A helical surface that mixes greasy side chains with charged ones poses a double problem: a binder has to cover the hydrocarbon without stranding polar groups away from water. Such is the site on this target, a DUF3562 domain-containing protein from Intrasporangiaceae, and the binder is a nanobody. None of these binders has been made or assayed; all structures and binding effects are predictions.

Target sequence: MPADPADHPRPDVDAGPEPGPVEQERQALTHVYARLAERFPSVDPTVIEAAVRLEHVHLDGPIRDYVPVLVEHAARDRIAAFASRGPEADEPV

Starting nanobody: QVQLQESGGGLVQAGSSLRLACAATGSVFNIARMGWYRQAPGKQRGMVAIIYSFGLIEYADSVKGRFTISRDNAKNTVYLQMNSLKPEDTATYYCHAIQLIISGRGVSMASYWGQGTQVTVSS

Computed backbone of the complex, before any changes:
Amino acid sequence: MPADPADHPRPDVDAGPEPGPVEQERQALTHVYARLAERFPSVDPTVIEAAVRLEHVHLDGPIRDYVPVLVEHAARDRIAAFASRGPEADEPV
Amino acid sequence: QVQLQESGGGLVQAGSSLRLACAATGSVFNIARMGWYRQAPGKQRGMVAIIYSFGLIEYADSVKGRFTISRDNAKNTVYLQMNSLKPEDTATYYCHAIQLIISGRGVSMASYWGQGTQVTVSS
């Protein structure tokens, strides 16, 4: 369990250029970006990334296993609300 | 703040290749999008190629099949490989980046441009 390195065996950090737990979580989120971009093809991909990053920054607890799932659900709802508001909804996502 | 520095431009004959590079330095976190735009004298600046942080790539129709955008995350650098160059590709090429700045109230976008590098393709 890399989400809480203080209480668990650490990954082998000497095994070359392998990503650490933070980078692994970021890489898992690339699939979230891709799925949301497919779901909302008319939404600017920077808006997709903005929604995902905003939701992700607020998940700071020690239990990390569900972070990508939680981020995806919350970002999807945010993007859906943004996409339905029309031209005057120019606020950041 | 993010600074963008382009390199790799020059004068070449039609049919030649060039590789542009754009290095991002400074506070290079949350770079959502990087890309290349070009502007010939008397023309509007137009998109050439963009790459998003999660790997999505877009090209202008006029360069599809000839140009390839790529990025090196370790160097915070984006490249434009330009093959089969035509006189119509003559322009100043600008690097562009969009950074997401997250606050407790939301997210805003900051836009950065490089100084440009000249590409001239002679007949």
């Amino acid at each position: 369990m890399p989400a809480d390195p203080a209480d668990h065996p650490r990954p082998d950090v000497d095994a070359g250029p392998e990503p650490g737990p933070v980078e692994q979580e970021r890489q898992a989120l690339t699939h979230v970006y891709a799925r949301l971009a497919e779901r909302f093809p008319s939404v600017d991909p920077t808006v997709i990334e903005a929604a995902v990053r905003l939701e992700h920054v607020h998940l700071d607890g020690p239990i990390r296993d569900y972070v990508p799932v939680l981020v995806e659900h919350a970002a999807r709802d945010r993007i859906a609300a943004f996409a339905s508001r029309g031209p005057e909804a120019d606020e950041p996502v | 703040q993010v600074q963008l520095q382009e390199s790799g431009g020059g004068l070449v004959q039609a049919g030649s290749s060039l590789r542009l590079a754009c290095a991002a330095t400074g506070s290079v976190f949350n770079i959502a999008r990087m890309g290349w735009y070009r502007q010939a004298p008397g023309k509007q600046r137009g998109m050439v190629a963009i790459i998003y942080s999660f790997g999505l790539i877009e090209y202008a129709d006029s360069v599809k099949g000839r140009f390839t955008i790529s990025r090196d995350n370790a160097k915070n650098t984006v490249y434009l490989q330009m093959n089969s160059l035509k006189p119509e590709d003559t322009a100043t090429y600008y690097c562009h980046a969009i950074q997401l700045i997250i606050s407790g109230r939301g997210v805003s976008m900051a836009s950065y441009w490089g100084q440009g590098t000249q590409v001239t393709v002679s007949s």

Residues are numbered sequentially along each chain, not by an antibody scheme. At the start, the binder's CDR1 loop reaches target Thr46, Glu49 and Arg53, while CDR2 gathers around target Pro45. In CDR3, Leu100, Ile102, Val107 and Met109 lie along the target helix from Thr46 to Val57. Every substitution is made in the binder, and each design is compared with the running best, initially this sequence.

What happens on changing arginine 33 to histidine in CDR1 and glycine 104 to leucine in CDR3?

Result: Predicted affinity falls sharply. Binder Arg33 originally rests on target Thr46, and Gly104 grazes target His58. The variant cannot be placed reliably on the target, so its contacts offer no explanation.

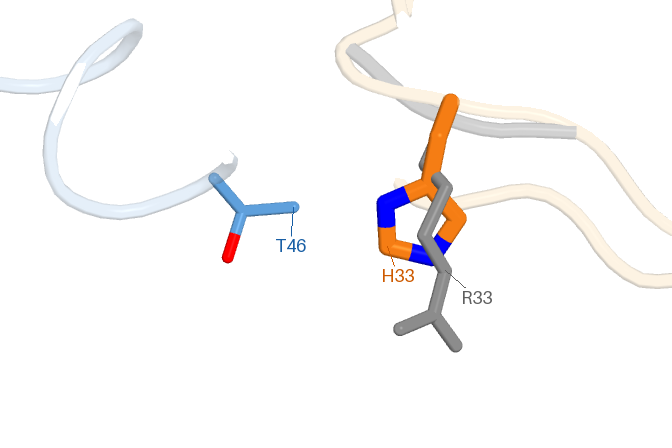
Arginine 33 to histidine, overlaid on the earlier pose near target Thr46, with the old side chain gray, the new one orange and the target blue. The close-ups each come from a single predicted structure, whose polar contacts are dashed; the text counts only contacts that most of the models share.

How does the binder take glutamate 58 to lysine in CDR2 with methionine 109 to serine in CDR3?

Result: The pair is predicted to be tolerated, but is not kept. Serine gives up methionine's contacts with target Thr46 and Val47, the lysine just brushes target Pro45, and binder Phe54 picks up target Ala34. The methionine may be dispensable, or its loss may be offset.

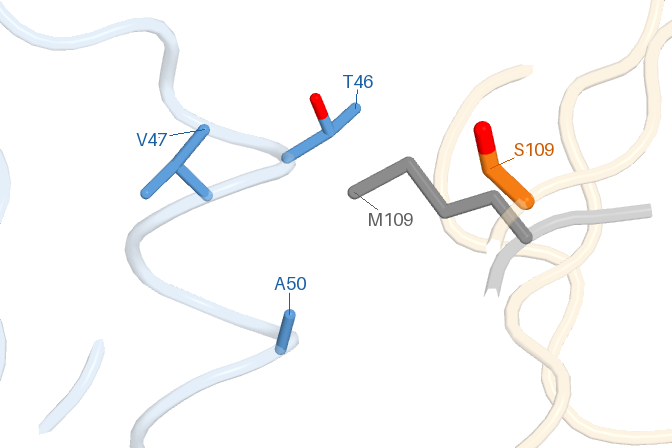
Methionine 109 to serine, with target Thr46, Val47 and Ala50.

What about asparagine 30 to glutamine in CDR1 and leucine 100 to tyrosine in CDR3?

Result: This design ranks far worse and has no dependable binding pose. In the running best, Asn30 hydrogen bonds to target Arg53, and Leu100 sits against target Glu49 and Ala50. Both replacements are larger, so crowding is plausible.

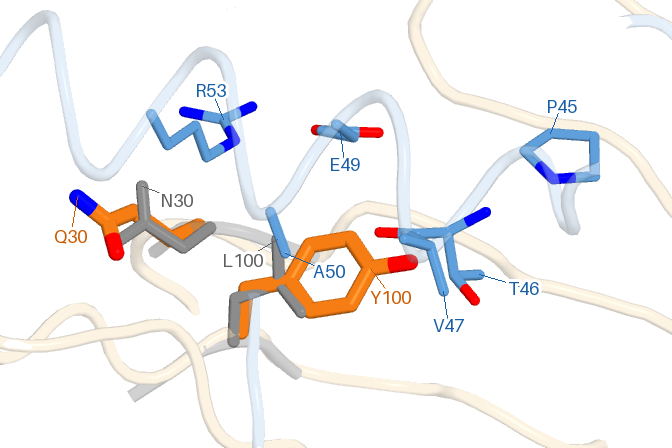
Leucine 100 to tyrosine and asparagine 30 to glutamine, overlaid on the earlier pose near target Glu49, Ala50 and Arg53.

Does serine 103 to arginine, in CDR3, make a difference?

Result: Predicted affinity holds about level, and the running best stays. Serine only skims target Leu54, and arginine finds no lasting partner, suggesting that this side chain contributes little. Binder Ala32 also slips off target Glu49.

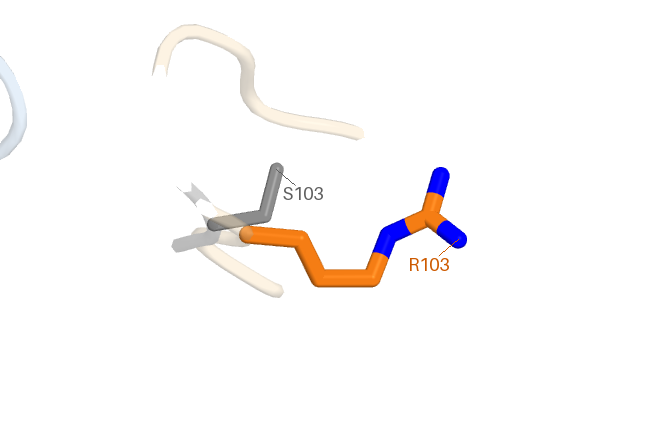
Serine 103 to arginine, with no target residue near enough to draw.

What follows from tyrosine 52 to tryptophan in CDR2 and glycine 106 to arginine in CDR3?

Result: Predicted affinity rises, and both substitutions carry forward. Tryptophan still lies against target Pro45 and trades packing on target Thr46 for a hydrogen bond, which an indole NH can donate. The arginine lightly touches target Leu54, Glu91 and Val93, where glycine grazes only the first. Binder Phe54 gains target Glu49, while binder Arg33 loses its packing against target Thr46. Either substitution could be responsible.

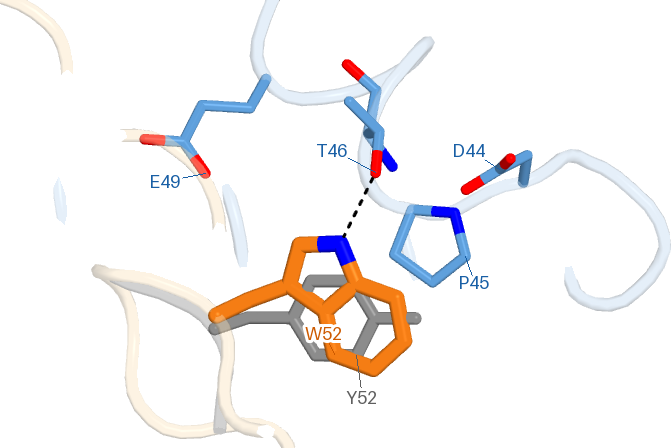
Tyrosine 52 to tryptophan, with target Asp44, Pro45, Thr46 and Glu49.

Within CDR3, how do isoleucine 102 to asparagine and arginine 106 to lysine fare?

Result: They are predicted to be very damaging, leaving no credible pose. Binder Ile102 normally covers target Arg53, Leu54 and Val57, a largely greasy patch ill suited to an amide. That is the likelier cause, since lysine preserves the charge at a position with only faint contacts.

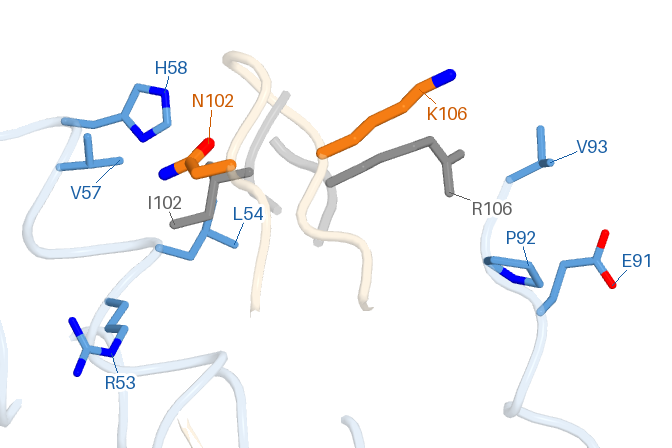
Isoleucine 102 to asparagine and arginine 106 to lysine, overlaid on the earlier pose near target Arg53, Leu54, Val57 and Val93.

What does glycine 104 to proline do?

Result: It is expected to hurt badly. The glycine backbone now hydrogen bonds to target His58, and the variant has no reliable placement. Proline lacks a backbone NH and restricts the chain's angles, so it may prevent the turn this loop needs.

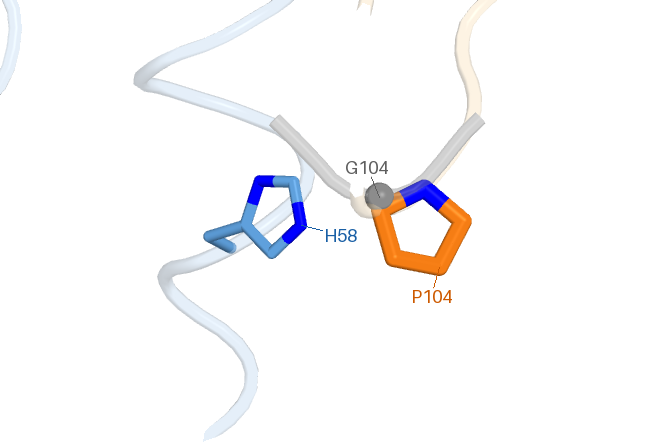
Glycine 104 to proline, overlaid on the earlier pose beside target His58.

And serine 53 to arginine in CDR2, with arginine 105 to leucine in CDR3?

Result: The design ranks far worse, with its pose unresolved. It removes a possible repulsion between binder Arg105 and target Arg78, but also the serine that hydrogen bonds to target Glu49. An arginine might complement that glutamate in charge yet be too bulky to fit.

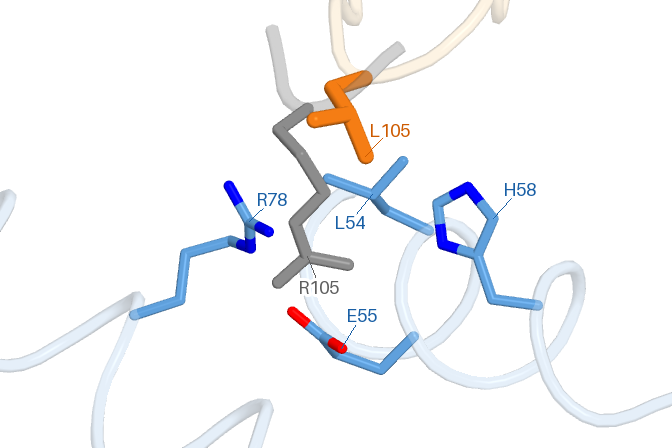
Arginine 105 to leucine, with target Leu54, Glu55, His58 and Arg78.

What comes of tryptophan 52 to asparagine in CDR2 and alanine 110 to valine in CDR3?

Result: The pair is predicted to be advantageous and joins the running best. Position 52 leaves target Pro45 and Thr46 to hydrogen bond with target Tyr33 and lean on Glu49. The backbones of binder Ile31 and Ser53 gain hydrogen bonds to target Arg53 and Glu49, respectively. Binder Phe54 exchanges target Ala37 for Leu29, and binder Asn30 loses its hold on target Arg53. Position 110 makes no stable contact either way, so the small amide probably lets the loops resettle, though it is not tested alone.

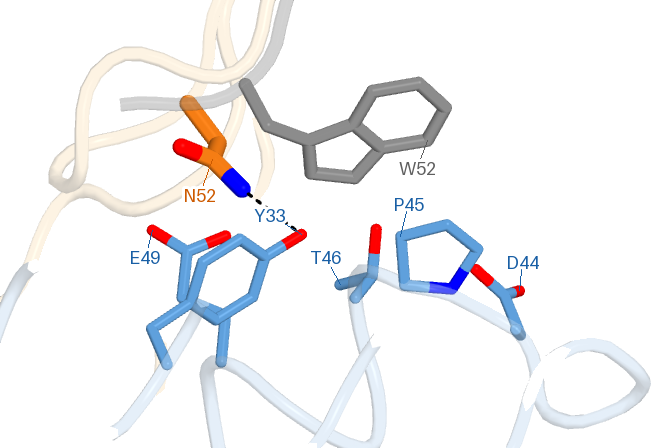
Tryptophan 52 to asparagine, with target Tyr33, Pro45, Thr46 and Glu49.

How do leucine 56 to glutamine in CDR2 and leucine 100 to threonine in CDR3 compare?

Result: Predicted affinity falls steeply. Position 56 keeps target Tyr33 but loses Pro45, and position 100 keeps target Ala50 but loses Arg53. Binder Ala32, Phe54 and Val107 also shed contacts, suggesting that these polar replacements loosen all three loops.

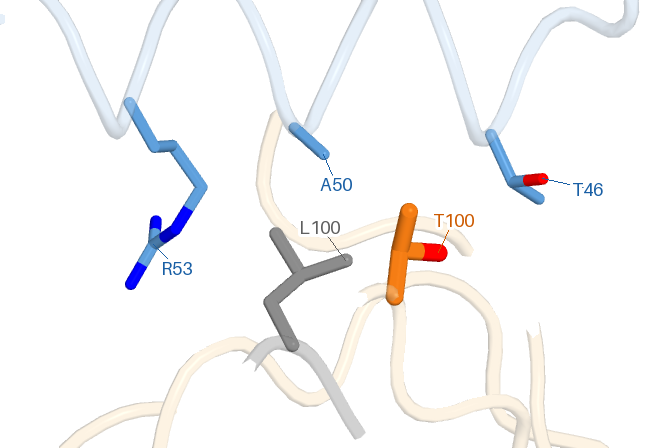
Leucine 100 to threonine, with target Thr46, Ala50 and Arg53.

What if alanine 32 to proline, in CDR1, accompanies leucine 100 to serine?

Result: This is predicted to be severely harmful, and no trustworthy pose emerges. Serine probably cannot cover target Ala50 and Arg53 as leucine does, while proline may distort the loop where alanine meets target Glu49.

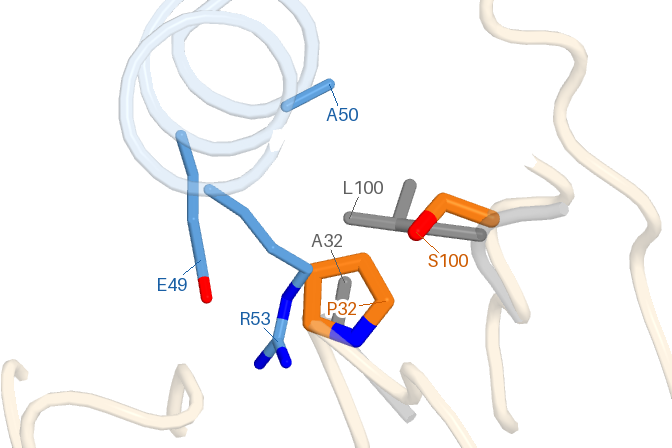
Alanine 32 to proline and leucine 100 to serine, with target Glu49, Ala50 and Arg53.

Where does arginine 33 to tyrosine with leucine 100 to tyrosine rank?

Result: It ranks far worse, without a settled pose. Binder Arg33 only brushes target Thr46 and Glu49, whereas Leu100 presses against target Ala50 and Arg53. Every replacement of Leu100 so far accompanies a large drop, which implicates it without isolating it.

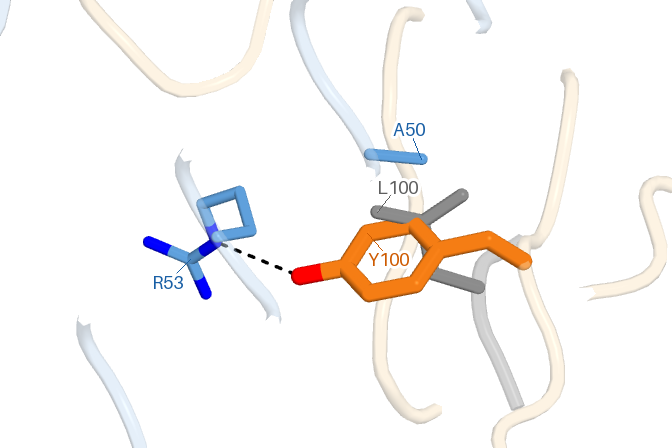
Leucine 100 to tyrosine, with target Ala50 and Arg53.

What is the effect of asparagine 52 to tyrosine and arginine 105 to tyrosine?

Result: Predicted affinity falls. Position 52 returns to target Pro45, giving up its bond to target Tyr33, and the backbone bonds from binder Ile31 and Ser53 disappear. In the running best, Arg105 forms a salt bridge with target Glu55 and hydrogen bonds with target His58 and Arg78; uncharged tyrosine merely rests on the histidine. Both losses could matter.

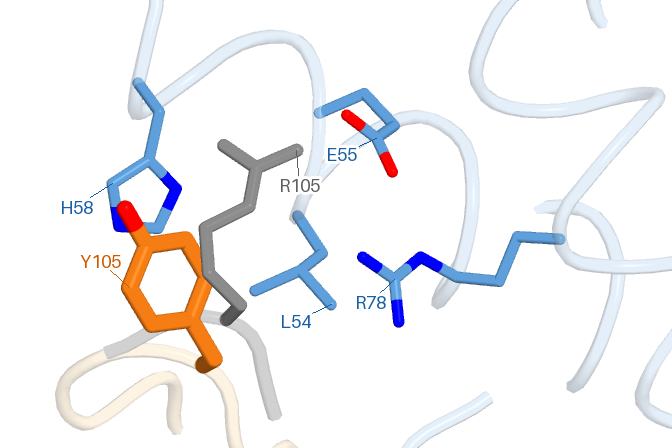
Arginine 105 to tyrosine, with target Leu54, Glu55, His58 and Arg78.

How about serine 53 to isoleucine in CDR2 and valine 107 to isoleucine in CDR3?

Result: Together they are expected to hurt greatly. Binder Ser53 hydrogen bonds to target Glu49 and Arg53, and isoleucine covers those charged residues without bonding to them, a likely penalty. Position 107 keeps target Ala50 and Val93 but loses Leu54 and its backbone pairing with Val93.

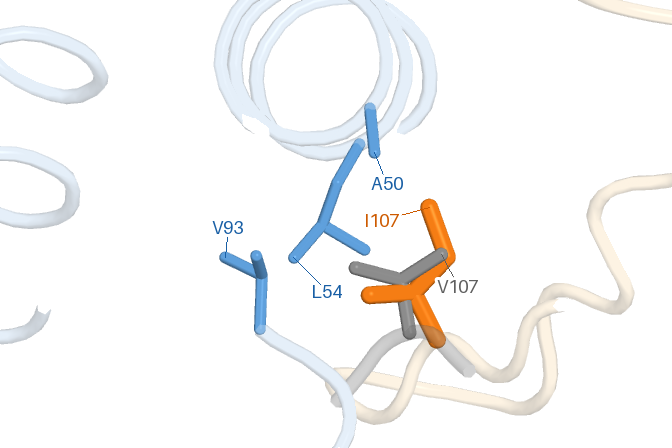
Valine 107 to isoleucine, with target Ala50, Leu54 and Val93.

What do arginine 33 to asparagine in CDR1 and serine 108 to isoleucine in CDR3 bring?

Result: The design ranks much worse. Asparagine turns a faint contact with target Thr46 into a hydrogen bond, but position 108 leaves target Pro92 and binder Val107 leaves target Leu54. The disturbance to CDR3 may outweigh the new bond.

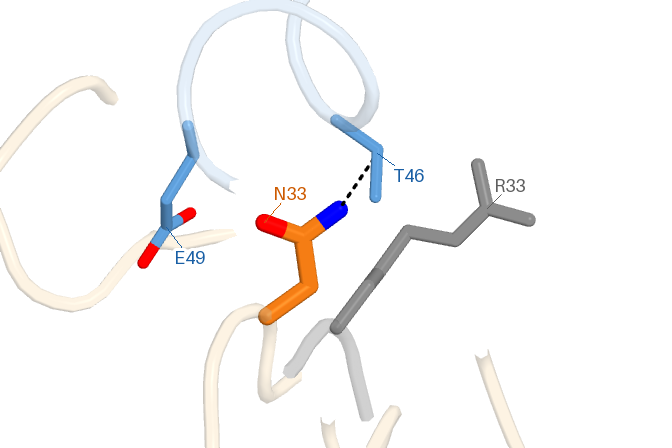
Arginine 33 to asparagine, with target Thr46 and Glu49.

How does glycine 104 to leucine behave on its own?

Result: It is predicted to be harmful. The backbone bond to target His58 survives, but neighboring binder Arg105 loses its salt bridge to target Glu55 and moves away from target Arg78. Together with the proline design, this suggests that the loop relies on glycine's flexibility.

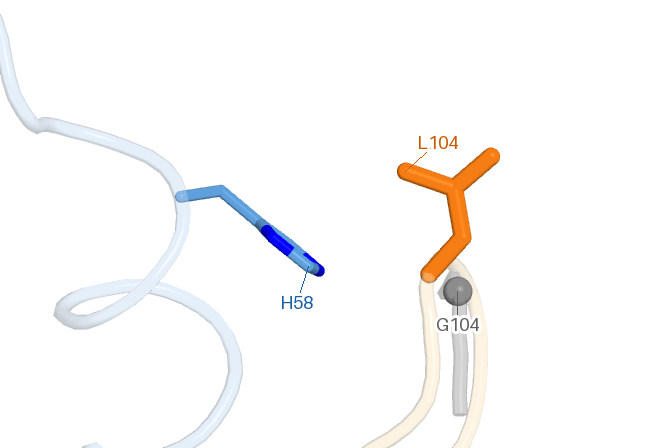
Glycine 104 to leucine, beside target His58.

What happens with leucine 56 to alanine in CDR2?

Result: The substitution is predicted to be helpful and is carried forward. Alanine retains the contact with target Tyr33 and drops the one with Pro45. The contacts do not explain the gain, though a methyl group may simply fit more easily.

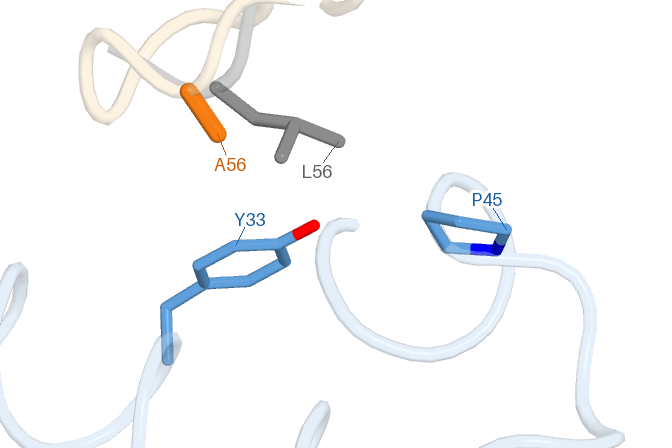
Leucine 56 to alanine, with target Tyr33 and Pro45.

Does asparagine 30 to aspartate, in CDR1, change the ranking?

Result: It ranks about the same and is not kept. A glancing contact with target Arg53 becomes a salt bridge. The cost of drawing both charges out of water may cancel their attraction.

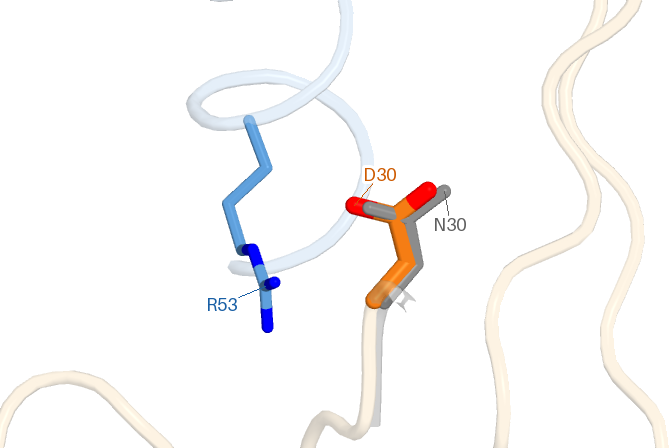
Asparagine 30 to aspartate, beside target Arg53.

Within CDR2, what follows from phenylalanine 54 to leucine and alanine 56 to aspartate?

Result: Predicted affinity falls. Leucine keeps target Tyr33, Glu49 and Val52 but misses Leu29, Thr30 and Arg53, which the ring reaches. Aspartate adds a hydrogen bond to target Tyr33. The lost coverage, the new charge or both may be to blame.

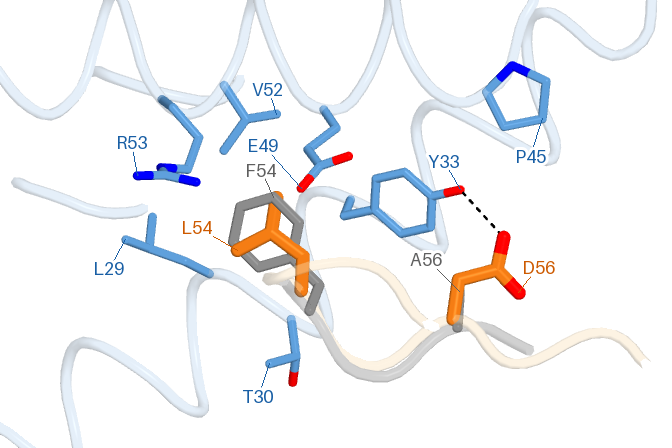
Phenylalanine 54 to leucine and alanine 56 to aspartate, with target Leu29, Thr30, Tyr33, Glu49, Val52 and Arg53.

The best design overall combines tyrosine 52 to asparagine, leucine 56 to alanine, glycine 106 to arginine and alanine 110 to valine. Its predicted affinity is far above that of the start, and its interface is modelled with confidence.

Final nanobody: QVQLQESGGGLVQAGSSLRLACAATGSVFNIARMGWYRQAPGKQRGMVAIINSFGAIEYADSVKGRFTISRDNAKNTVYLQMNSLKPEDTATYYCHAIQLIISGRRVSMVSYWGQGTQVTVSS

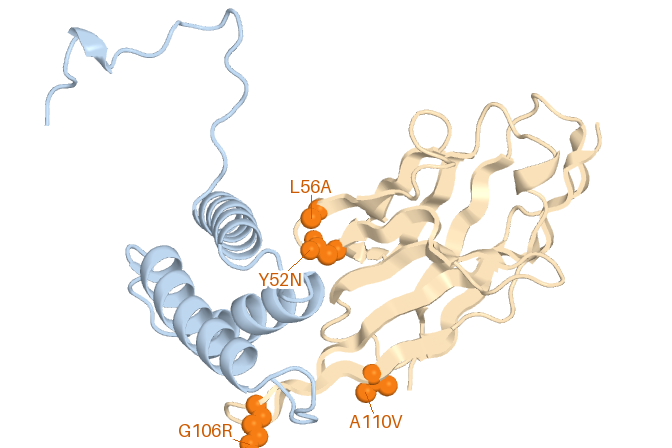
The whole final complex, with the target pale blue, the binder pale orange and side chains that differ from the start as orange spheres.

For this target, the predictions favor a CDR2 with one broad aromatic ring, Phe54, among small neighbors: Asn52 to hydrogen bond with target Tyr33, Ser53 to bond with target Glu49 and Arg53, and a compact Ala56. In CDR3 they favor aliphatic Leu100, Ile102 and Val107 over target Ala50, Leu54 and Val57, a flexible Gly104 beside target His58, a positive Arg105 facing target Glu55, and a small Ser108 against target Pro92. Many of these preferences are inferred from paired substitutions; those at binder positions 56 and 104 are seen in isolation.

The predictions disfavor polar or bulkier replacements along the binder's aliphatic strip, large side chains at its position 53, and the loss of its Gly104. Binder positions 58, 103 and 109 appear more permissive, and an added salt bridge or hydrogen bond does not by itself ensure higher predicted affinity.